Our target is an SMI1/KNR4 family protein from Actinomycetes.

Here is its sequence: MQESTATHDIAVIAAVLGIEPRERPPVDWAAAAAELGAEIPADFRALIDAIGPGRIGHDTLLLAPYATPNYDQLGTQRERTAALATIWADEADYDDPEFISKPAIFDEPGVRPIVWGASGLGFYLWWIARDGTDPSTWGTALEQSRGGAWEFHTGTATSILRGALTGELDTFYMDSLRDAEQHHFTPAT

And here is the starting design, a 63-residue minibinder: MTRAEAIVRRVAKHPSPRYFTYNDYEYLKERGYKFAQKDGELIKVSKDGNFDPDYDPDFELPR

Predicted structure:
């Protein structure tokens, strides 16, 4: 008997958050992928299919395509990337390049951030999407301070969430999710 | 242009916290700029601290 890594991670996430399985309206993942211009990683699709979008703990939002406005992955992608593009364009005008907040990885050809989580505190969870690659290989970026600080991991969205909730992830920006008071889930409404 | 001038211009054009990194906020704050907020969303930056009466001048950008 064997589980995939994503299946294991999703089971741990659901157990820690006290989520019971239930039927959910299907997400049109193909339509979402067409709008984003990239296939969405399979582990994330399985996670959303299993538990839906919602709030993890006090303020961490798990997003999905076509969700309600506060959990709308496609809307958040458009709005947040537009804001980052504005910030980064302004940084090109700074008189000292040491003050540039844009991570160098996003200057690489065919590399862009695709959002999968958010918070009302100016915190965002991203894939580091690379054109022409298998989405299962994409790393994760944690954006803090409204673009002023970034943390990078090689893991998938489900591995990052599982590790943050269990305390196994070495993270500064998601460290609070290990705390038991954060171990609850409020489905998106 | 200077970093301060660029940040002030960006906030004037996009008066929302989502366009205002905490590092840029700290940079201006260290240089004596003042900040105000209206309706929980609109922000203003001013070197002299003069704001329209509608703005709350006790605004601090959360980290």

Every structure and binding effect I describe is predicted by computer, and none is measured in a laboratory.

## Mutant 1: L61Y

My guess, going by the prediction, is that L61Y weakens binding. Leu61 sits in a loop near the binder's end, resting against the target's Arg146. With tyrosine there, the binder cannot be placed reliably, perhaps because the larger, stiffer ring fits less well. The starting sequence remains our working design.

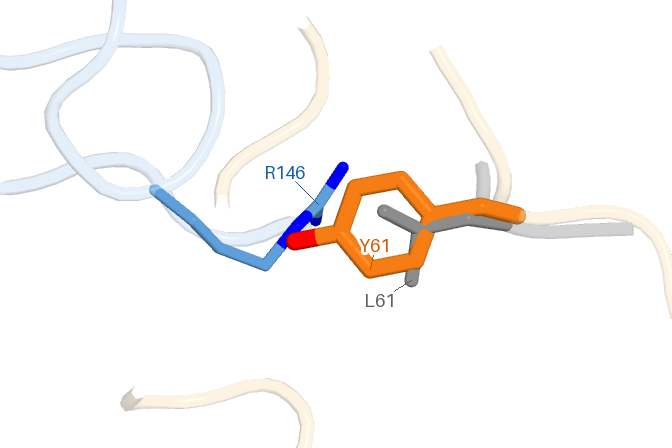
L61Y laid onto the earlier pose beside Arg146, with the old side chain gray, the new one orange and the target blue. Each close-up shows one of several predicted models, with close polar atoms joined by dashes; the text follows the consensus of the predictions, so the two can differ.

## Mutant 2: R3G

For R3G, the model expects binding to fall. Arg3, in the binder's first helix, lies against the target's aromatic Tyr94 and Phe99. Glycine has no side chain to cover those rings and may also loosen the helix. No convincing pose emerges, and we keep arginine.

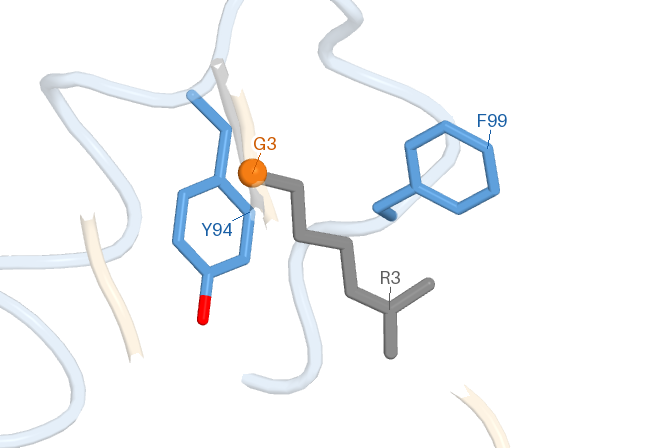
R3G laid onto the earlier pose, with target Tyr94 and Phe99.

## Mutant 3: R3L

Set R3L against the working design, and the predicted advantage in binding goes to the working design. Leucine sounds like a reasonable partner for the target's Tyr94 and Phe99, yet the modelled complex becomes uncertain. I infer that hydrophobicity alone cannot replace arginine's reach or shape.

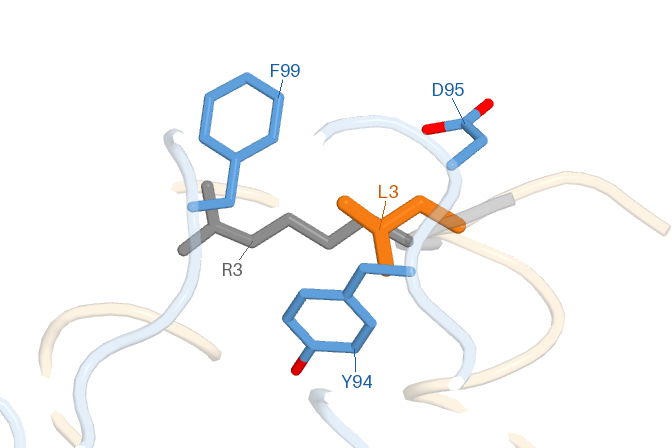
R3L on the earlier pose, near target Tyr94, Asp95 and Phe99.

## Mutant 4: A6Y + P62D

Once A6Y + P62D is made, the binder is predicted to grip more loosely than the working design. Its Ala6, in the first helix, touches target Tyr94, while the backbone of its loop residue Pro62 hydrogen-bonds to target Arg146. Tyrosine might crowd the interface, or losing proline might slacken the loop. The pose is unreliable, and I cannot separate the two effects.

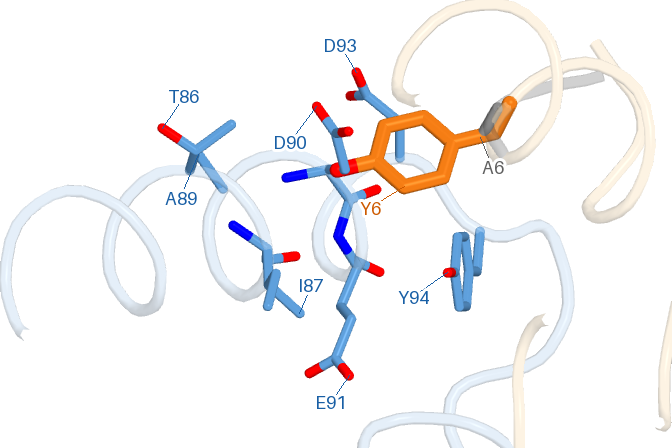
A6Y on the earlier pose, with target residues including Asp90 and Tyr94.

## Mutant 5: F20L

We examine binding for F20L, and the computed result is a large gain over the working design. This binder loop position only grazes the target's Arg146, with either side chain, so the contacts do not explain the gain. Possibly leucine helps the loop settle, since its neighbours Tyr19 and Thr21 both meet the target. We carry F20L forward in the working design.

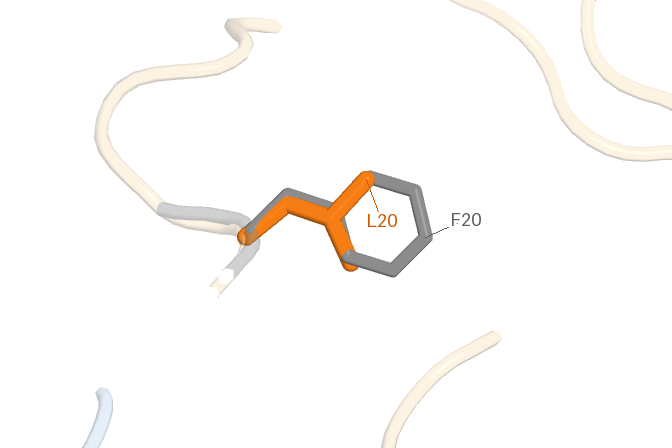
F20L in close-up, with no target residue near enough to be drawn.

## Mutant 6: H14K

If H14K goes ahead, the working design is expected to be much the better binder. His14, in a binder loop, just brushes the target's Thr86, yet the lysine mutant has no dependable pose. So faint a contact does not account for so large a loss.

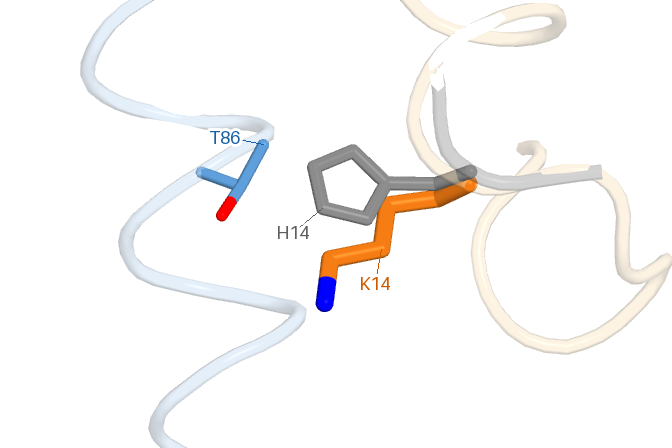
H14K on the earlier pose, beside target Thr86.

## Mutant 7: R10Y + N23T

My reading of the prediction is that R10Y + N23T greatly weakens binding. From the binder's first helix, Arg10 lies against target Thr86, Ile87 and Asp90, forms a salt bridge with Asp90 and hydrogen-bonds to Tyr94. From its second helix, Asn23 touches target Gly148 and hydrogen-bonds to that residue's backbone. The mutant cannot be positioned with confidence, and either substitution could be responsible.

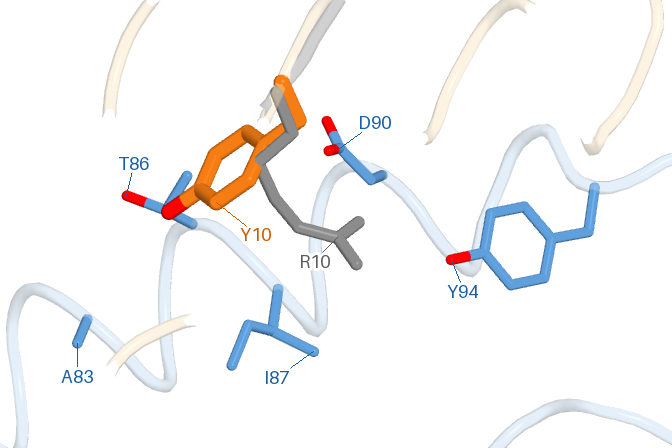
R10Y on the earlier pose, facing target Thr86, Ile87, Asp90 and Tyr94.

## Mutant 8: R3M

For R3M, the model expects binding to fall sharply. Methionine is long and flexible, but it lacks the charged, flat guanidinium group of the binder's Arg3. No trustworthy pose results, which suggests that the patch around target Tyr94 and Phe99 needs more than a long side chain.

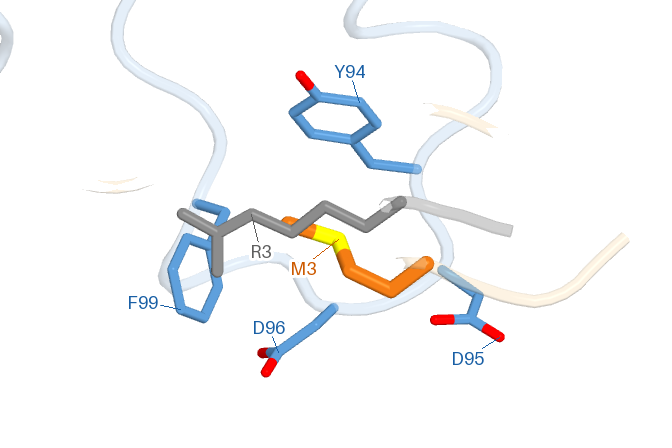
R3M near target Tyr94, Asp95, Asp96 and Phe99.

## Mutant 9: T2N + T21D

With T2N + T21D versus the working design, predicted binding strongly favors the working design. Both are binder loop positions: Thr2 hardly reaches target Asp95, whereas Thr21 nestles against target Ile87, Gly147 and Gly148. Burying a charge in that snug spot could be costly. Still, the mutant's placement is uncertain, and neither substitution is tested alone.

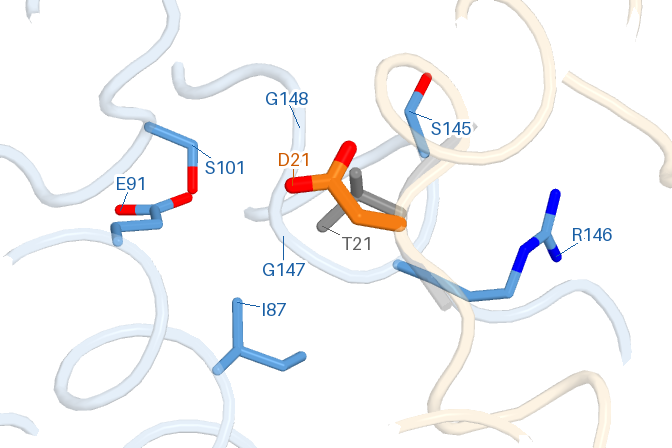
T21D on the earlier pose, among target residues including Ile87, Gly147 and Gly148.

## Mutant 10: R3I

Once R3I is made, the binder is expected to hold the target far more loosely than the working design does. Isoleucine is short and branches close to the backbone, so it probably cannot lie across target Tyr94 and Phe99 as arginine does. The model settles on no clear arrangement.

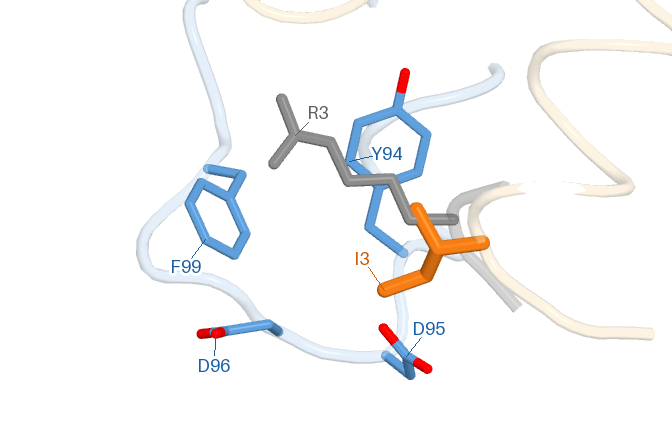
R3I on the earlier pose, near target Tyr94, Asp95, Asp96 and Phe99.

## Mutant 11: Y19L + Y22L

We look at binding for Y19L + Y22L, and the prediction is a large loss relative to the working design. The binder's loop residue Tyr19 leans on Ala83 and Thr86 of a target helix. Its Tyr22, in the second helix, rests on target Ser145, and their backbones share a hydrogen bond. Leucine could keep that bond in principle, so lost ring surface is a plausible cause, though there is no reliable pose and I cannot say which ring matters.

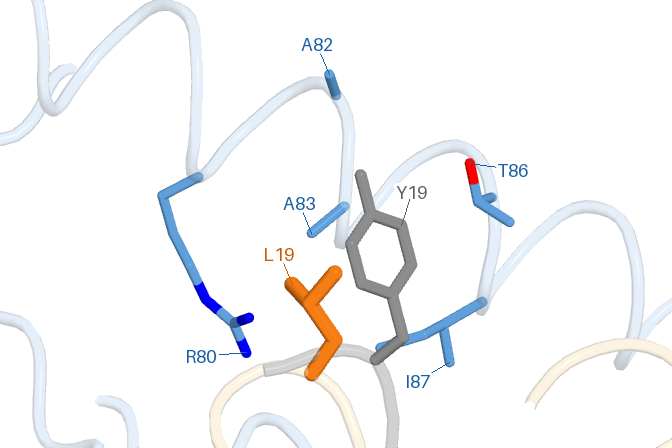
Y19L on the earlier pose, with target residues including Ala83 and Thr86.

## Mutant 12: R3K

If we make R3K, the working design is predicted to remain the better binder by far. Lysine keeps the positive charge and still meets target Tyr94 and Phe99. Elsewhere, though, binder Asp24 comes close to the like-charged target Glu91, and binder Thr21 loses touch with target Gly147. Charge alone seems insufficient; arginine's flat tip may suit the aromatic rings and seat the whole binder better.

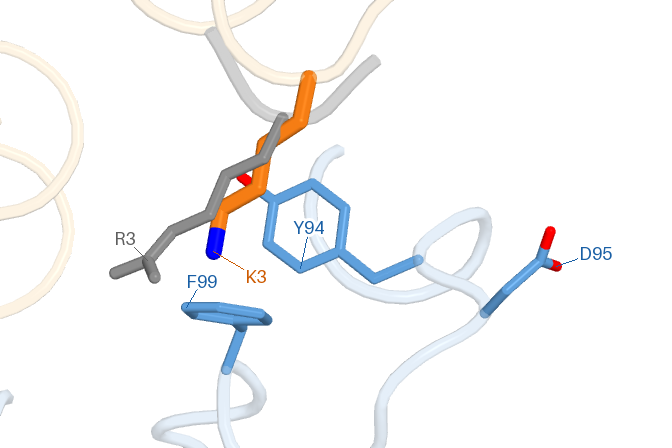
R3K beside target Tyr94, Asp95 and Phe99.

## Mutant 13: T2S + R3E

My guess from the modelling is that T2S + R3E weakens binding severely. Serine trims the binder's Thr2, which only skims target Asp95. Glutamate replaces the arginine lying on target Tyr94 and Phe99, and would bring negative charge near Asp95 and Asp96. I suspect repulsion, but the pose is doubtful and the substitutions come together.

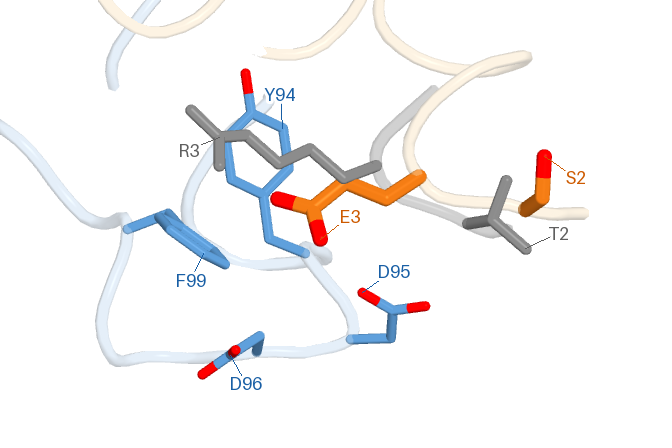
T2S + R3E on the earlier pose, near target Tyr94, Asp95, Asp96 and Phe99.

## Mutant 14: R18D + D52P

For R18D + D52P, the model expects binding to rise. Binder loop position 18 gives up its salt bridge with target Glu79, while its backbone still hydrogen-bonds to target Arg80. Position 52, in another binder loop, has no lasting target contact before or after, and binder Thr21 slips off target Gly148.

These contacts do not explain the improvement. Aspartate may suit the target's nearby Arg80 and Arg146, or proline may stiffen its loop. Neither can take the credit alone, and both join F20L in the working design.

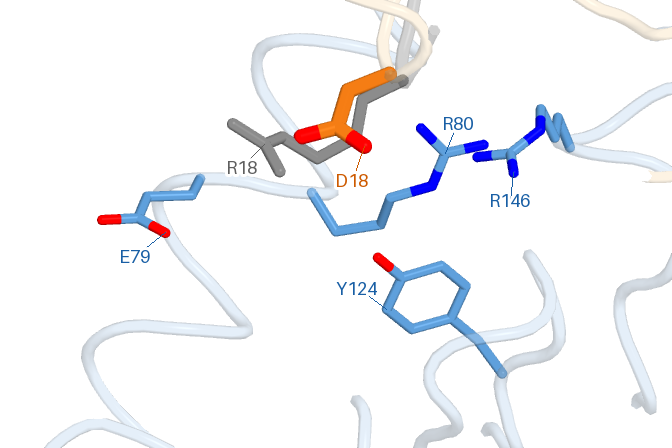
R18D with target Glu79, Arg80, Tyr124 and Arg146.

## Mutant 15: R10Y

Compare R10Y with the working design, and the working design has a large predicted advantage in binding. Now the substitution stands alone, and it is enough to leave the pose unresolved. Tyrosine might still touch target Thr86 and Ile87, but it cannot replace the salt bridge to Asp90 and may miss the hydrogen bond to Tyr94.

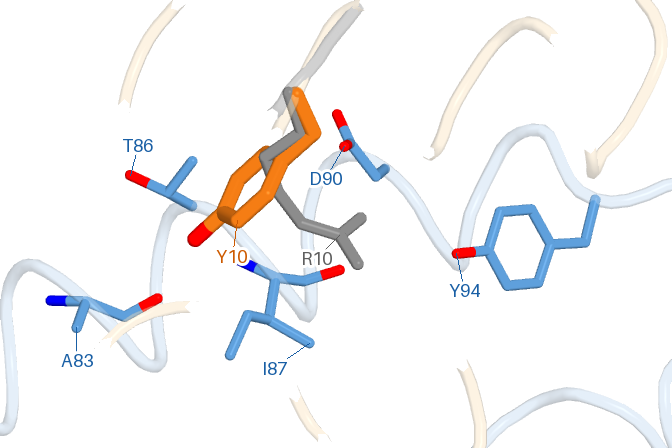
R10Y on the earlier pose, with target Ala83, Thr86, Ile87, Asp90 and Tyr94.

## Mutant 16: P17A

Once P17A is made, the binder is predicted to grip about as tightly as the working design. Proline and alanine alike make only glancing contact with target Arg146, so this binder loop apparently manages without the proline ring. The working design keeps Pro17.

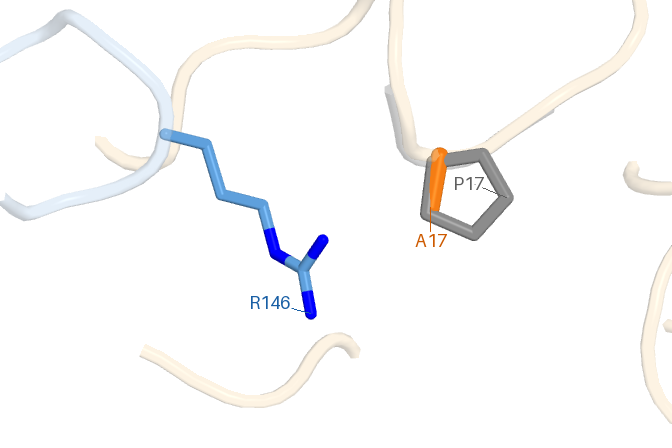
P17A beside target Arg146.

## Mutant 17: R3K + Y27R

We examine binding for R3K + Y27R, and the computed result is a large loss against the working design. Binder Lys3 still touches target Tyr94 and Phe99 and adds a salt bridge with Asp95. In the binder's second helix, Arg27 keeps tyrosine's contact with target Phe99 and forms a salt bridge with Glu98. Binder Ile7 now reaches target Phe99, and binder Asp18 pairs with target Arg146, but binder Asp24 loses its hydrogen bond to target Tyr94.

Salt bridges exposed to water often contribute little, and here they apparently fail to repay what is lost. R3K already fares poorly alone, so we cannot judge Y27R separately.

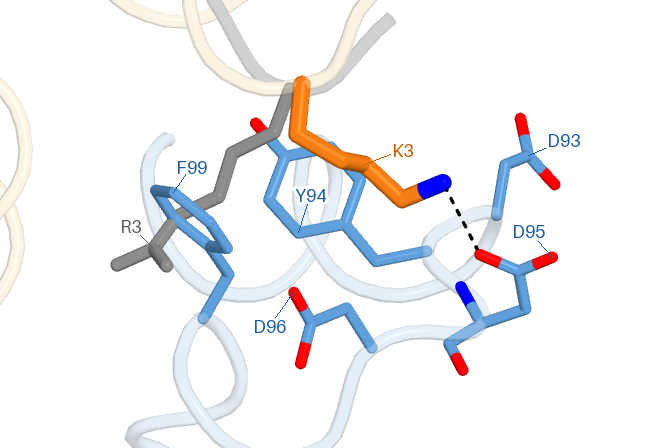
R3K among target Asp93, Tyr94, Asp95, Asp96 and Phe99.

## Mutant 18: R10L

If R10L goes ahead, the working design is expected to be the far better binder. Leucine could offer hydrophobic surface to target Thr86 and Ile87, but nothing polar to Asp90 or Tyr94, and no credible pose appears. As with tyrosine, I infer that the site needs arginine's charged, hydrogen-bonding tip.

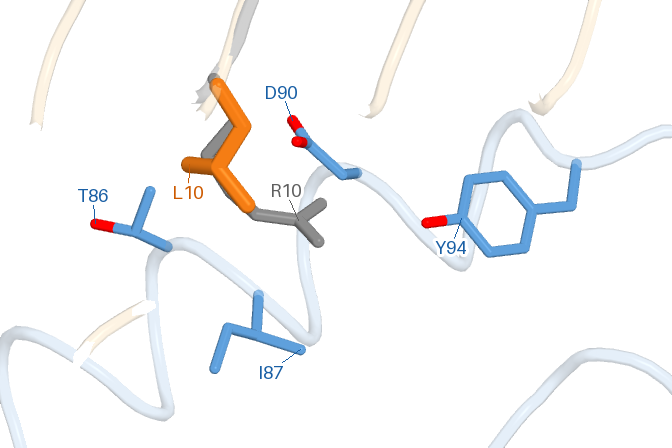
R10L on the earlier pose, facing target Thr86, Ile87, Asp90 and Tyr94.

## What this target wants

The best design in the series carries R18D + F20L + D52P. It is predicted to bind far better than the start, with a confidently modelled interface.

Here is its sequence: MTRAEAIVRRVAKHPSPDYLTYNDYEYLKERGYKFAQKDGELIKVSKDGNFPPDYDPDFELPR

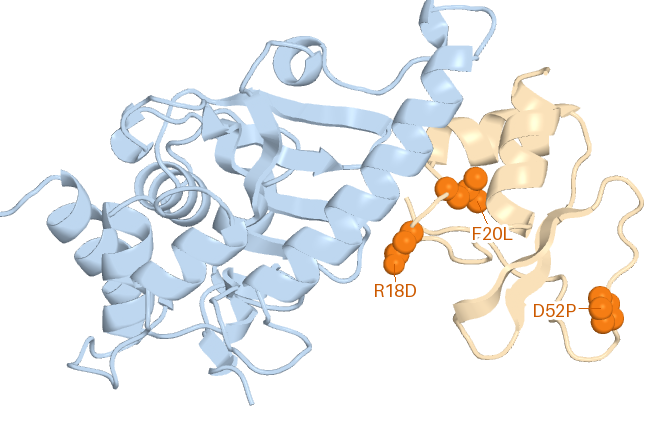
The whole final complex, with the target pale blue, the binder pale orange and the side chains that differ from the start as orange spheres.

The predictions favor arginine at binder positions 3 and 10. Arg3 covers target Tyr94 and Phe99, and no replacement tried matches it, not even lysine. Arg10 combines packing against target Thr86 and Ile87 with polar bonds to Asp90 and Tyr94.

In the middle of the binder, the favored design has aromatic Tyr19, Tyr22 and Tyr27 against target Ala83 and Thr86, Ser145, and Phe99, respectively. Its small, neutral Thr21 fits by target Ile87, Arg146 and Gly147, while its polar Asn23 and Asp24 hydrogen-bond to target Gly148 and Tyr94. These preferences are less certain, resting on modelled contacts and, at most, paired substitutions. Near the binder's end, Leu61 and the backbone of Pro62 hold target Arg146, with leucine preferred to tyrosine.

The predictions also favor leucine over phenylalanine at binder position 20, histidine over lysine at 14, and Asp18 together with Pro52, so residues that scarcely meet the target deserve attention too. They argue against replacing Arg3 or Arg10, and against assuming that extra salt bridges mean a tighter complex.